A methionine lies among glutamates on a helical stretch of this target, a CBS domain-containing protein from Bacillales, putting a greasy side chain right beside negative charge. The design facing it is an 82-residue minibinder. Nothing here rests on binding measurements: every structure and every effect is a prediction.

Target sequence: MKSVKDIMTSDVSVCRTDDCLSDAASLMKQKNIGAVPVCDTQGNLMGMVTDRDLVIRGYADKRPDSAPLQQVMSDHLFHCTPECSLEEASRIMAEHQVRRLPVVENGQLMGIISLGDLSTEEMSDEAAGEALQDISERPELH

Starting binder: SSEFQDAFHFAFLYVKFAPLKDISKAFEKFKKFYNKYKDDYKNGILSEKETEQVKLLIRLMIRRLIKAGNTKDLIELLELVN

Backbone model:
């Protein structure tokens, strides 16, 4: 049975809590991403910053672009463990409309799983299950 | 499009994994997605991949409604996608 660790991205670009707003914006531009994990020096996940956070909590509140990310980041995070099932991760993403789910073990960021990769995996699983059911036992619907 | 893909992915995962007690809520998520794209789907505007995604989601929603015994929503679904 596959778990989140089997499909997660483990090579994750991160910021630190004392990096500034412009550092996060630059990383987002460089990597073409809209959300960046914020970690401490030991790799513990402290929060997440999004391009929306930079606009709404940074720019709109007139914070200088040199302000530390901790002032704007979100620290109320949905996350899962590496052993989390794909079903559980899927429920978290769908219920809370999360496009990127941090994978955390003992407080440390181990990776990120994306909505697209998870859904693609689950679509392949669904198609295989339908084929087996159509052959053996499932009544036809019209 | 990336907007279609995000909308599809959220709807698909919700419909696939919603507990049966919440299946009417899953049907509302399905309807929101389907109504947004139904004209493009029915008029052949969607790509081949997008069309197959819509078909998969329809089949999944039907199966989940049957398993939940929700005949009211199933009838509404069949009228909607006809």
């Amino acid at each position: 049975m596959k778990s989140v660790k089997d499909i997660m991205t483990s090579d994750v670009s991160v910021c630190r809590t004392d990096d500034c707003l412009s550092d996060a914006a630059s990383l987002m531009k460089q990597k073409n991403i809209g959300a960046v994990p914020v970690c401490d020096t030991q790799g513990n996940l402290m929060g997440m910053v999004t391009d929306r956070d930079l606009v709404i909590r940074g720019y709109a509140d007139k914070r200088p672009d040199s302000a530390p990310l901790q002032q704007v980041m979100s620290d109320h995070l949905f996350h899962c463990t590496p052993e989390c099932s794909l079903e559980e991760a899927s429920r978290i993403m769908a219920e809370h409309q999360v496009r990127r789910l941090p994978v955390v073990e003992n407080g440390q960021l181990m990776g990120i799983i994306s909505l697209g990769d998870l859904s693609t995996e689950e679509m392949s699983d669904e198609a295989a299950g339908e084929a087996l059911q159509d052959i053996s036992e499932r009544p036809e619907l019209h | 499009s990336s907007e279609f893909q995000d909308a599809f992915h959220f709807a698909f995962l919700y419909v696939k994994f919603a507990p049966l007690k919440d299946i009417s809520k899953a049907f509302e998520k399905f309807k929101k997605f389907y109504n947004k794209y139904k004209d493009d789907y029915k008029n052949g505007i969607l790509s081949e991949k997008e069309t197959e995604q819509v078909k998969l989601l329809i089949r999944l929603m039907i199966r989940r409604l049957i398993k939940a015994g929700n005949t009211k929503d199933l009838i509404e679904l069949l009228e909607l996608v006809n």

All mutations are in the binder. Each variant is made from the running best, initially the starting design, and compared with it.

Y14, on the binder's first helix, rests against the target's A94. Any predicted binding penalty from Y14F? Yes, a penalty, and the variant has no reliable placement on the target. Only a hydroxyl is removed, so that group may matter, though the contact with A94 does not explain why.

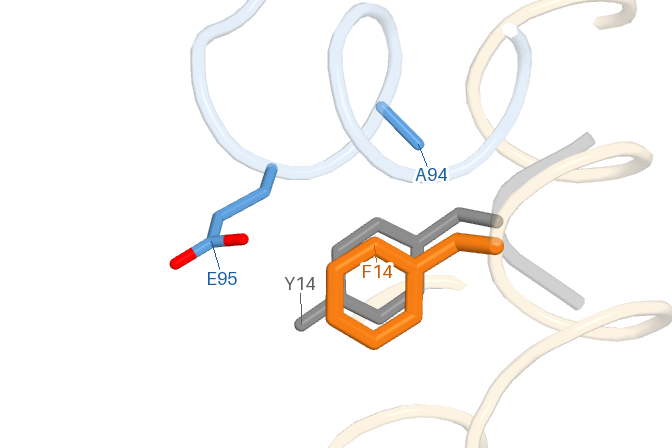
Y14F near target A94 and E95, with the old side chain gray, the new one orange and target residues blue. Dashes in these pictures mark polar contacts in a single prediction; the text follows the consensus of the predictions, so the two can differ.

R63, on the binder's third helix, forms salt bridges with target E126 and E130. Is R63L likely to hurt the interaction? Yes, it is predicted to hurt, and how the variant would sit is uncertain. Leucine cannot pair with carboxylates, so the missing positive charge is the probable cause.

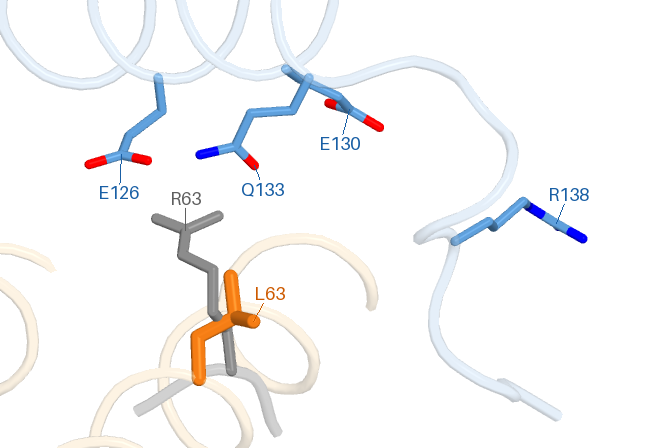
R63L near target E126, E130, Q133 and R138.

F8, on the first helix, leans on target M123. Is the F8L variant predicted to bind more strongly than the running best, or more weakly? Much more strongly, and it becomes the running best. L8 still meets M123. Binder D6 gains contact with target L115, Q53 with M123 and L56 with E126, while H9 loses its hydrogen bond to S119. The smaller side chain may let both helices settle more closely around the methionine.

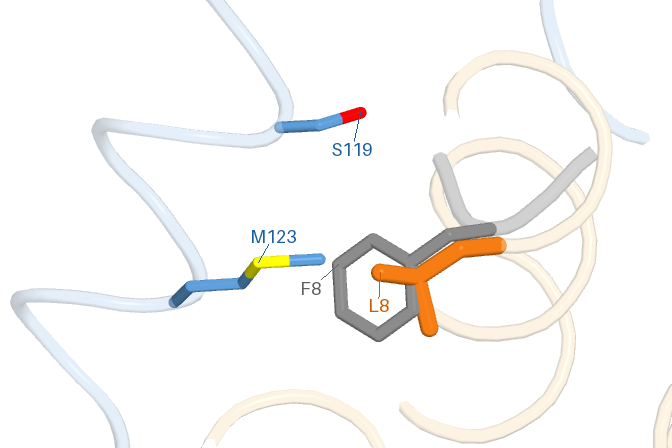
F8L near target S119 and M123.

Next door, binder H9 lies against target L115 and S119. Does H9N carry a predicted binding penalty? None; it brings a bonus, and N9 joins L8 in the running best. Asparagine touches the same residues. A compact polar side chain may fit more easily beside the serine, but no new contact accounts for the gain.

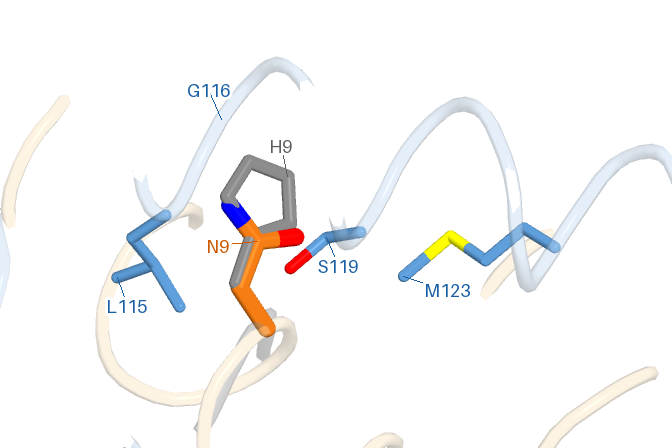
H9N near target L115, G116, S119 and M123.

L56, on the third helix, now touches target M123 and E126. Should we expect L56I to harm the interaction? Yes, the prediction is worse, although I56 keeps both partners. Isoleucine is just as greasy but branches nearer the backbone, which suggests that shape matters here along with hydrophobicity.

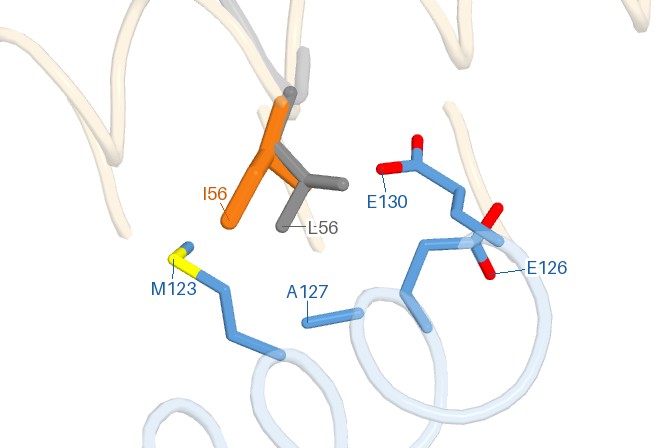
L56I near target M123, E126, A127 and E130.

One helical turn along, binder R59 lies against target E130 and forms a salt bridge with it. Which better describes the R59I variant, a stronger predicted binder or a weaker one? A far weaker one. I59 still touches E130, and its backbone makes a hydrogen bond to target R138, but the salt bridge is gone. Those contacts apparently cannot replace charge pairing on this acidic helix.

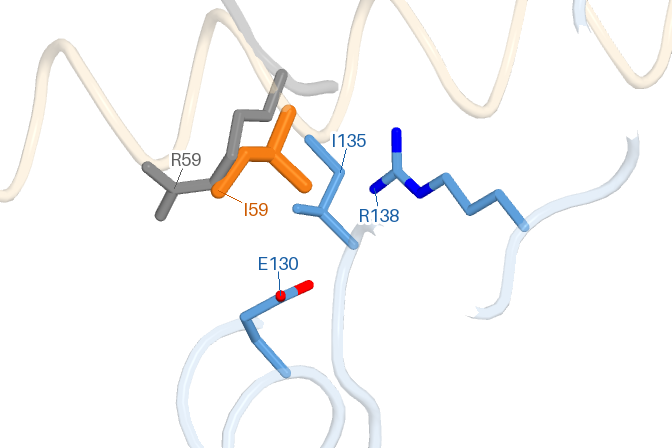
R59I near target E130, I135 and R138.

The ring of F12, on the first helix, sits against target E122, M123 and E126. Any cost to predicted binding from F12Y? Yes, a large one. Y12 has the same neighbors, while binder K16 loses its salt bridge with target D125. The added hydroxyl may crowd a snug site and disturb the charge pairs around it.

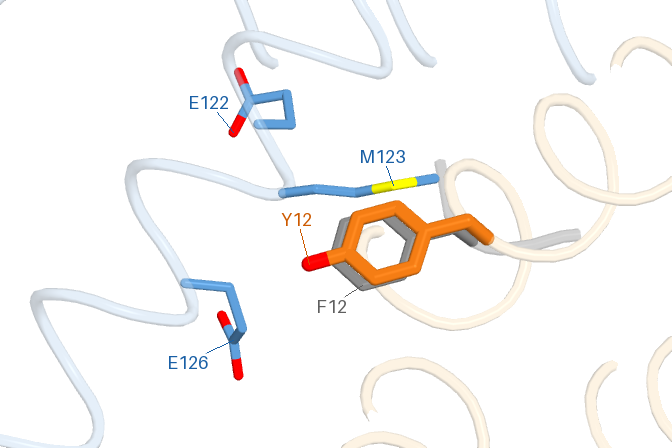
F12Y near target E122, M123 and E126.

Is L56R, which replaces the binder's leucine against target M123 and E126, likely to hurt the interaction? Yes, badly, according to the prediction, and no dependable bound arrangement emerges. Nearby glutamates might seem to invite an arginine, but this position also faces the methionine, where a long, charged side chain probably fits poorly.

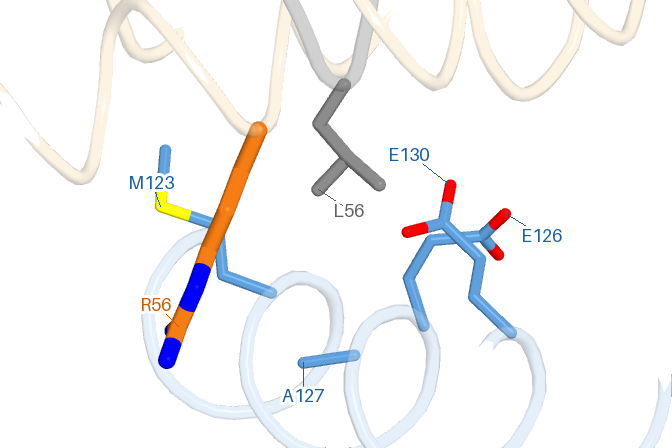
L56R near target M123, E126, A127 and E130.

E79, on the binder's fourth helix, has no lasting contact with the target. Is the E79K variant a stronger or a weaker binder in the prediction? Neither; it is about equivalent, and the running best keeps E79. The lysine also stays clear of the target, so the charge reversal is presumably too remote to matter.

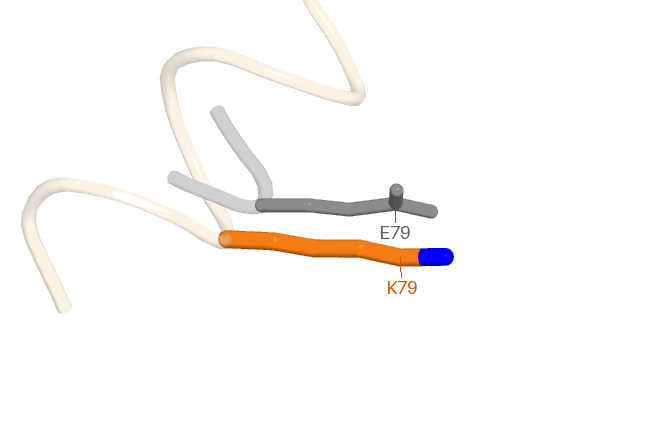
E79K, with no target residue close enough to be drawn.

F17, in the loop after the first helix, covers target E87, S90 and E122, and its backbone makes a hydrogen bond to R91. Is there a predicted binding penalty for F17M? Yes, there is. M17 keeps those neighbors but touches R91 without the hydrogen bond. Binder L13 loses target L118, and K16, though touching E122, loses its salt bridge and backbone hydrogen bond with it. A rigid ring may brace this end of the interface better than a flexible chain.

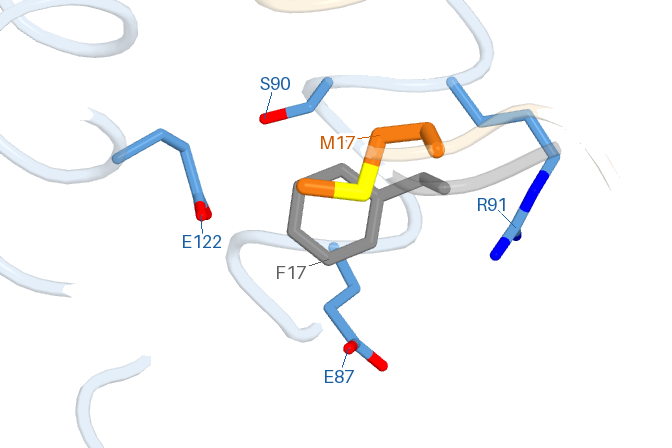
F17M near target E87, S90, R91 and E122.

Would L56N be expected to damage the interaction, given that the binder's leucine rests on target M123 and E126? Yes, severely. N56 makes no steady contact with the target. The binder also loses the contacts of L13 with L118 and Q53 with M123, along with the salt bridge from R59 to E130. A shorter, polar side chain seems unable to fill the leucine's place, loosening both helices.

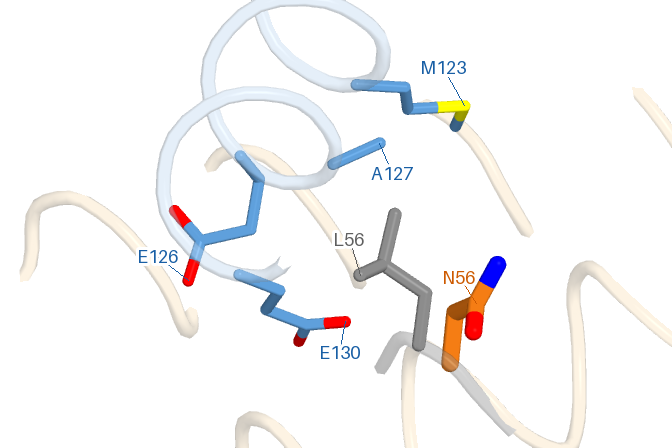
L56N near target M123, E126, A127 and E130.

R63F puts an aromatic ring where the binder's arginine pairs with target E126 and E130. Is the result a stronger predicted binder or a weaker one? A much weaker one, whose position on the target is unresolved. Leucine and phenylalanine differ in size and shape but both lack charge, which strengthens the inference that these glutamates need a positive partner.

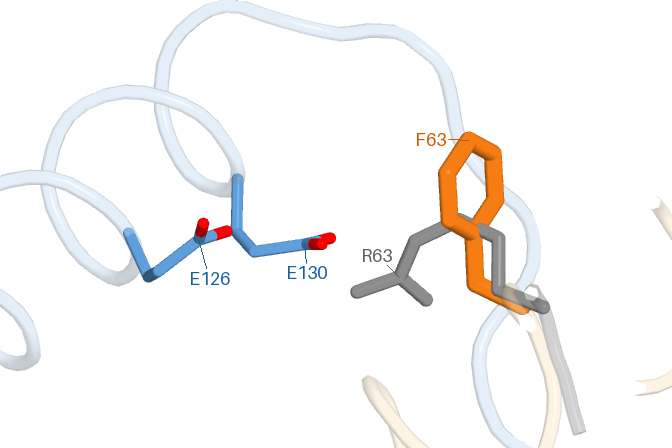
R63F near target E126 and E130.

L13, on the first helix, nestles against target S90, L118 and E122, while L56 meets M123 and E126. Any predicted binding penalty from L13E and L56E together? Yes, a heavy one, with no trustworthy model of the complex. Each mutation replaces a greasy contact with negative charge beside a target glutamate. Either could be harmful, and this variant cannot divide the blame.

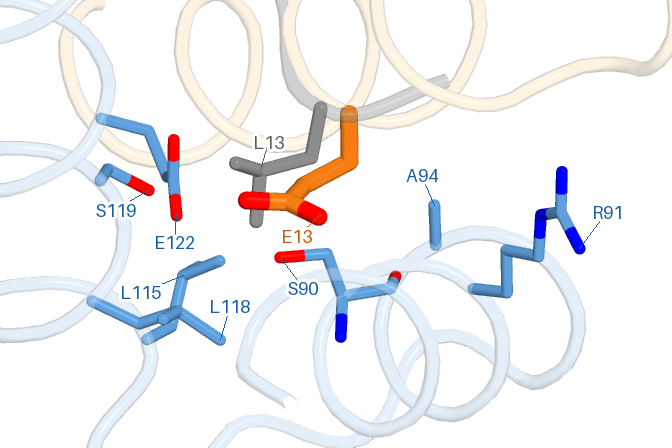
L13E, with the variant laid onto the earlier design's pose, near target S90, L115, L118, S119 and E122.

Neither A18, in the loop after the first helix, nor I75, on the fourth helix, touches the target consistently. Are A18P and I75T together likely to hurt the interaction? No, they are predicted to help, and both enter the running best. P18 only grazes target R91, and T75 stays out of contact. Binder P19 now rests on target E95, while the backbone hydrogen bond from F17 to R91 disappears. Proline may stiffen the loop in a useful shape, but neither mutation is tested alone, so the credit belongs to the pair.

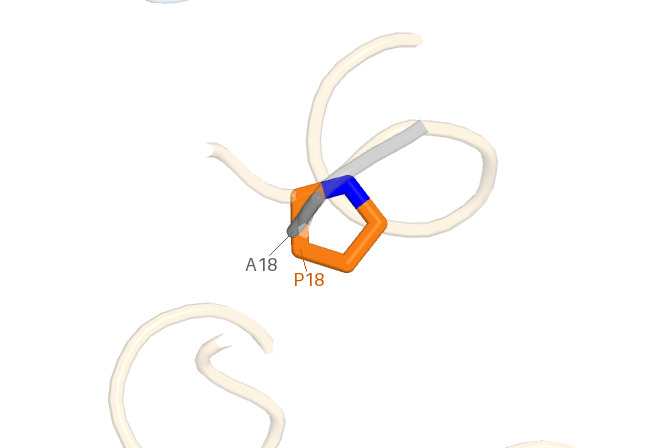
A18P, with no target residue close enough to be drawn.

L13H changes the binder's leucine that lies against target S90, L118 and E122. Does the prediction make this variant stronger or weaker than the running best? Far weaker, and it cannot be placed with any certainty. Histidine, like the glutamate tried here earlier, is polar, and the spot beside L118 probably needs a nonpolar side chain.

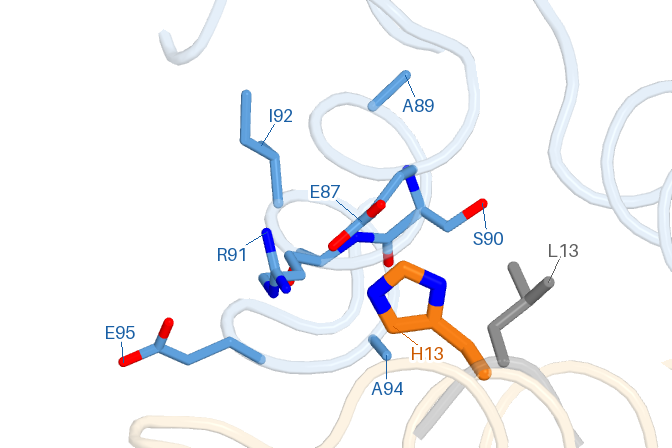
L13H, with the variant laid onto the earlier design's pose, near target E87, S90, R91 and A94.

D6, on the first helix, forms a salt bridge with target R99 and touches L115, while L56 still lies against M123 and E126. Do D6K and L56N together bring a predicted binding penalty? Yes, a large one, and the bound arrangement is in doubt. Lysine could be repelled by R99, but L56N was already very damaging by itself, so the effect of D6K remains unknown.

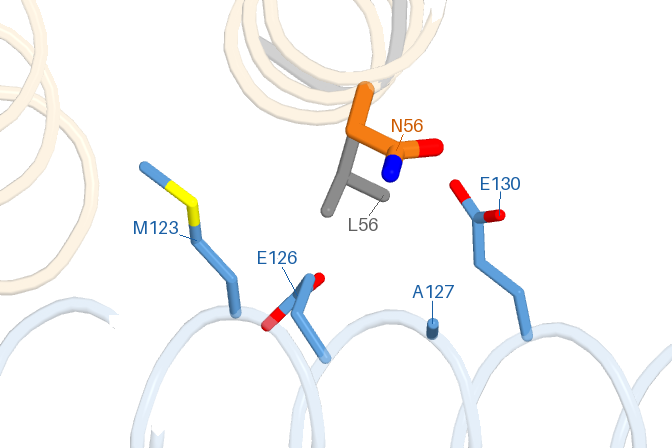
L56N, with the variant laid onto the earlier design's pose, near target M123, E126, A127 and E130.

With P18 and T75 now present, binder F12 still contacts target E122, M123 and E126. Is F12Y likely to hurt the interaction in this setting? Yes, it is again predicted to hurt, though by less than before. Y12 keeps the same partners, and this time binder R59 loses its close packing with target E130. The lost contact differs between the two backgrounds, but both results suggest that the hydroxyl is awkward to accommodate.

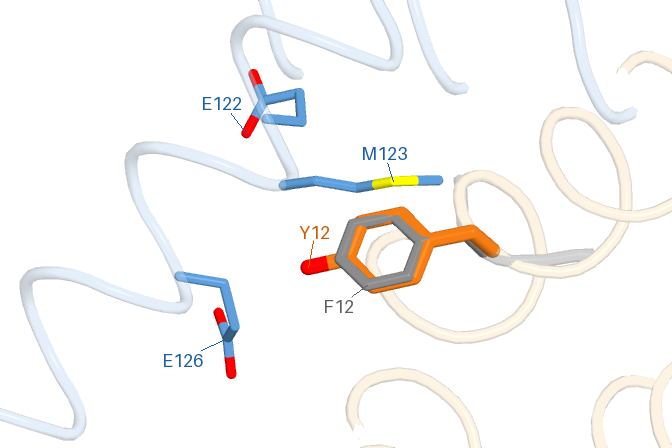
F12Y near target E122, M123 and E126.

The best design overall carries F8L, H9N, A18P and I75T. It is predicted to bind far better than the starting design, and its interface is modelled with confidence.

Final binder: SSEFQDALNFAFLYVKFPPLKDISKAFEKFKKFYNKYKDDYKNGILSEKETEQVKLLIRLMIRRLIKAGNTKDLTELLELVN

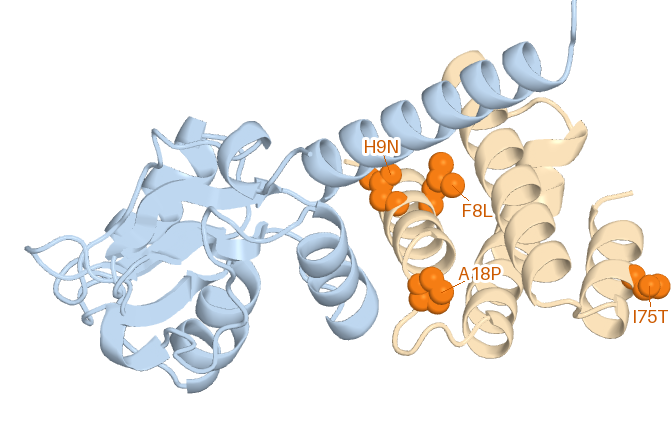
The whole final complex, with the target pale blue, the binder pale orange and side chains that differ from the start as orange spheres.

For this target, the predictions favor a closely fitted nonpolar center with charge pairs alongside it. Around target M123, they prefer leucine at binder positions 8 and 56 and phenylalanine at 12. Binder L13 meets target L118, F17 covers E87 and S90, and Y14 lies on A94. At position 9, asparagine does better than histidine, and P18 with T75 is favored as a pair.

The target's acidic stretch from E122 to E130 appears to want positive partners, with arginine favored at binder positions 59 and 63. K16 also pairs with that stretch, and F10 lies against target M93, V98 and L115, though neither is mutated here. D6 pairs with target R99, but its contribution is never isolated.

The predictions argue against polar or charged side chains at 13 and 56, hydrophobic replacements for the arginines at 59 and 63, and a flexible methionine at 17. Even small changes deserve caution: isoleucine at 56, an added hydroxyl at 12 and a missing one at 14 all weaken predicted binding.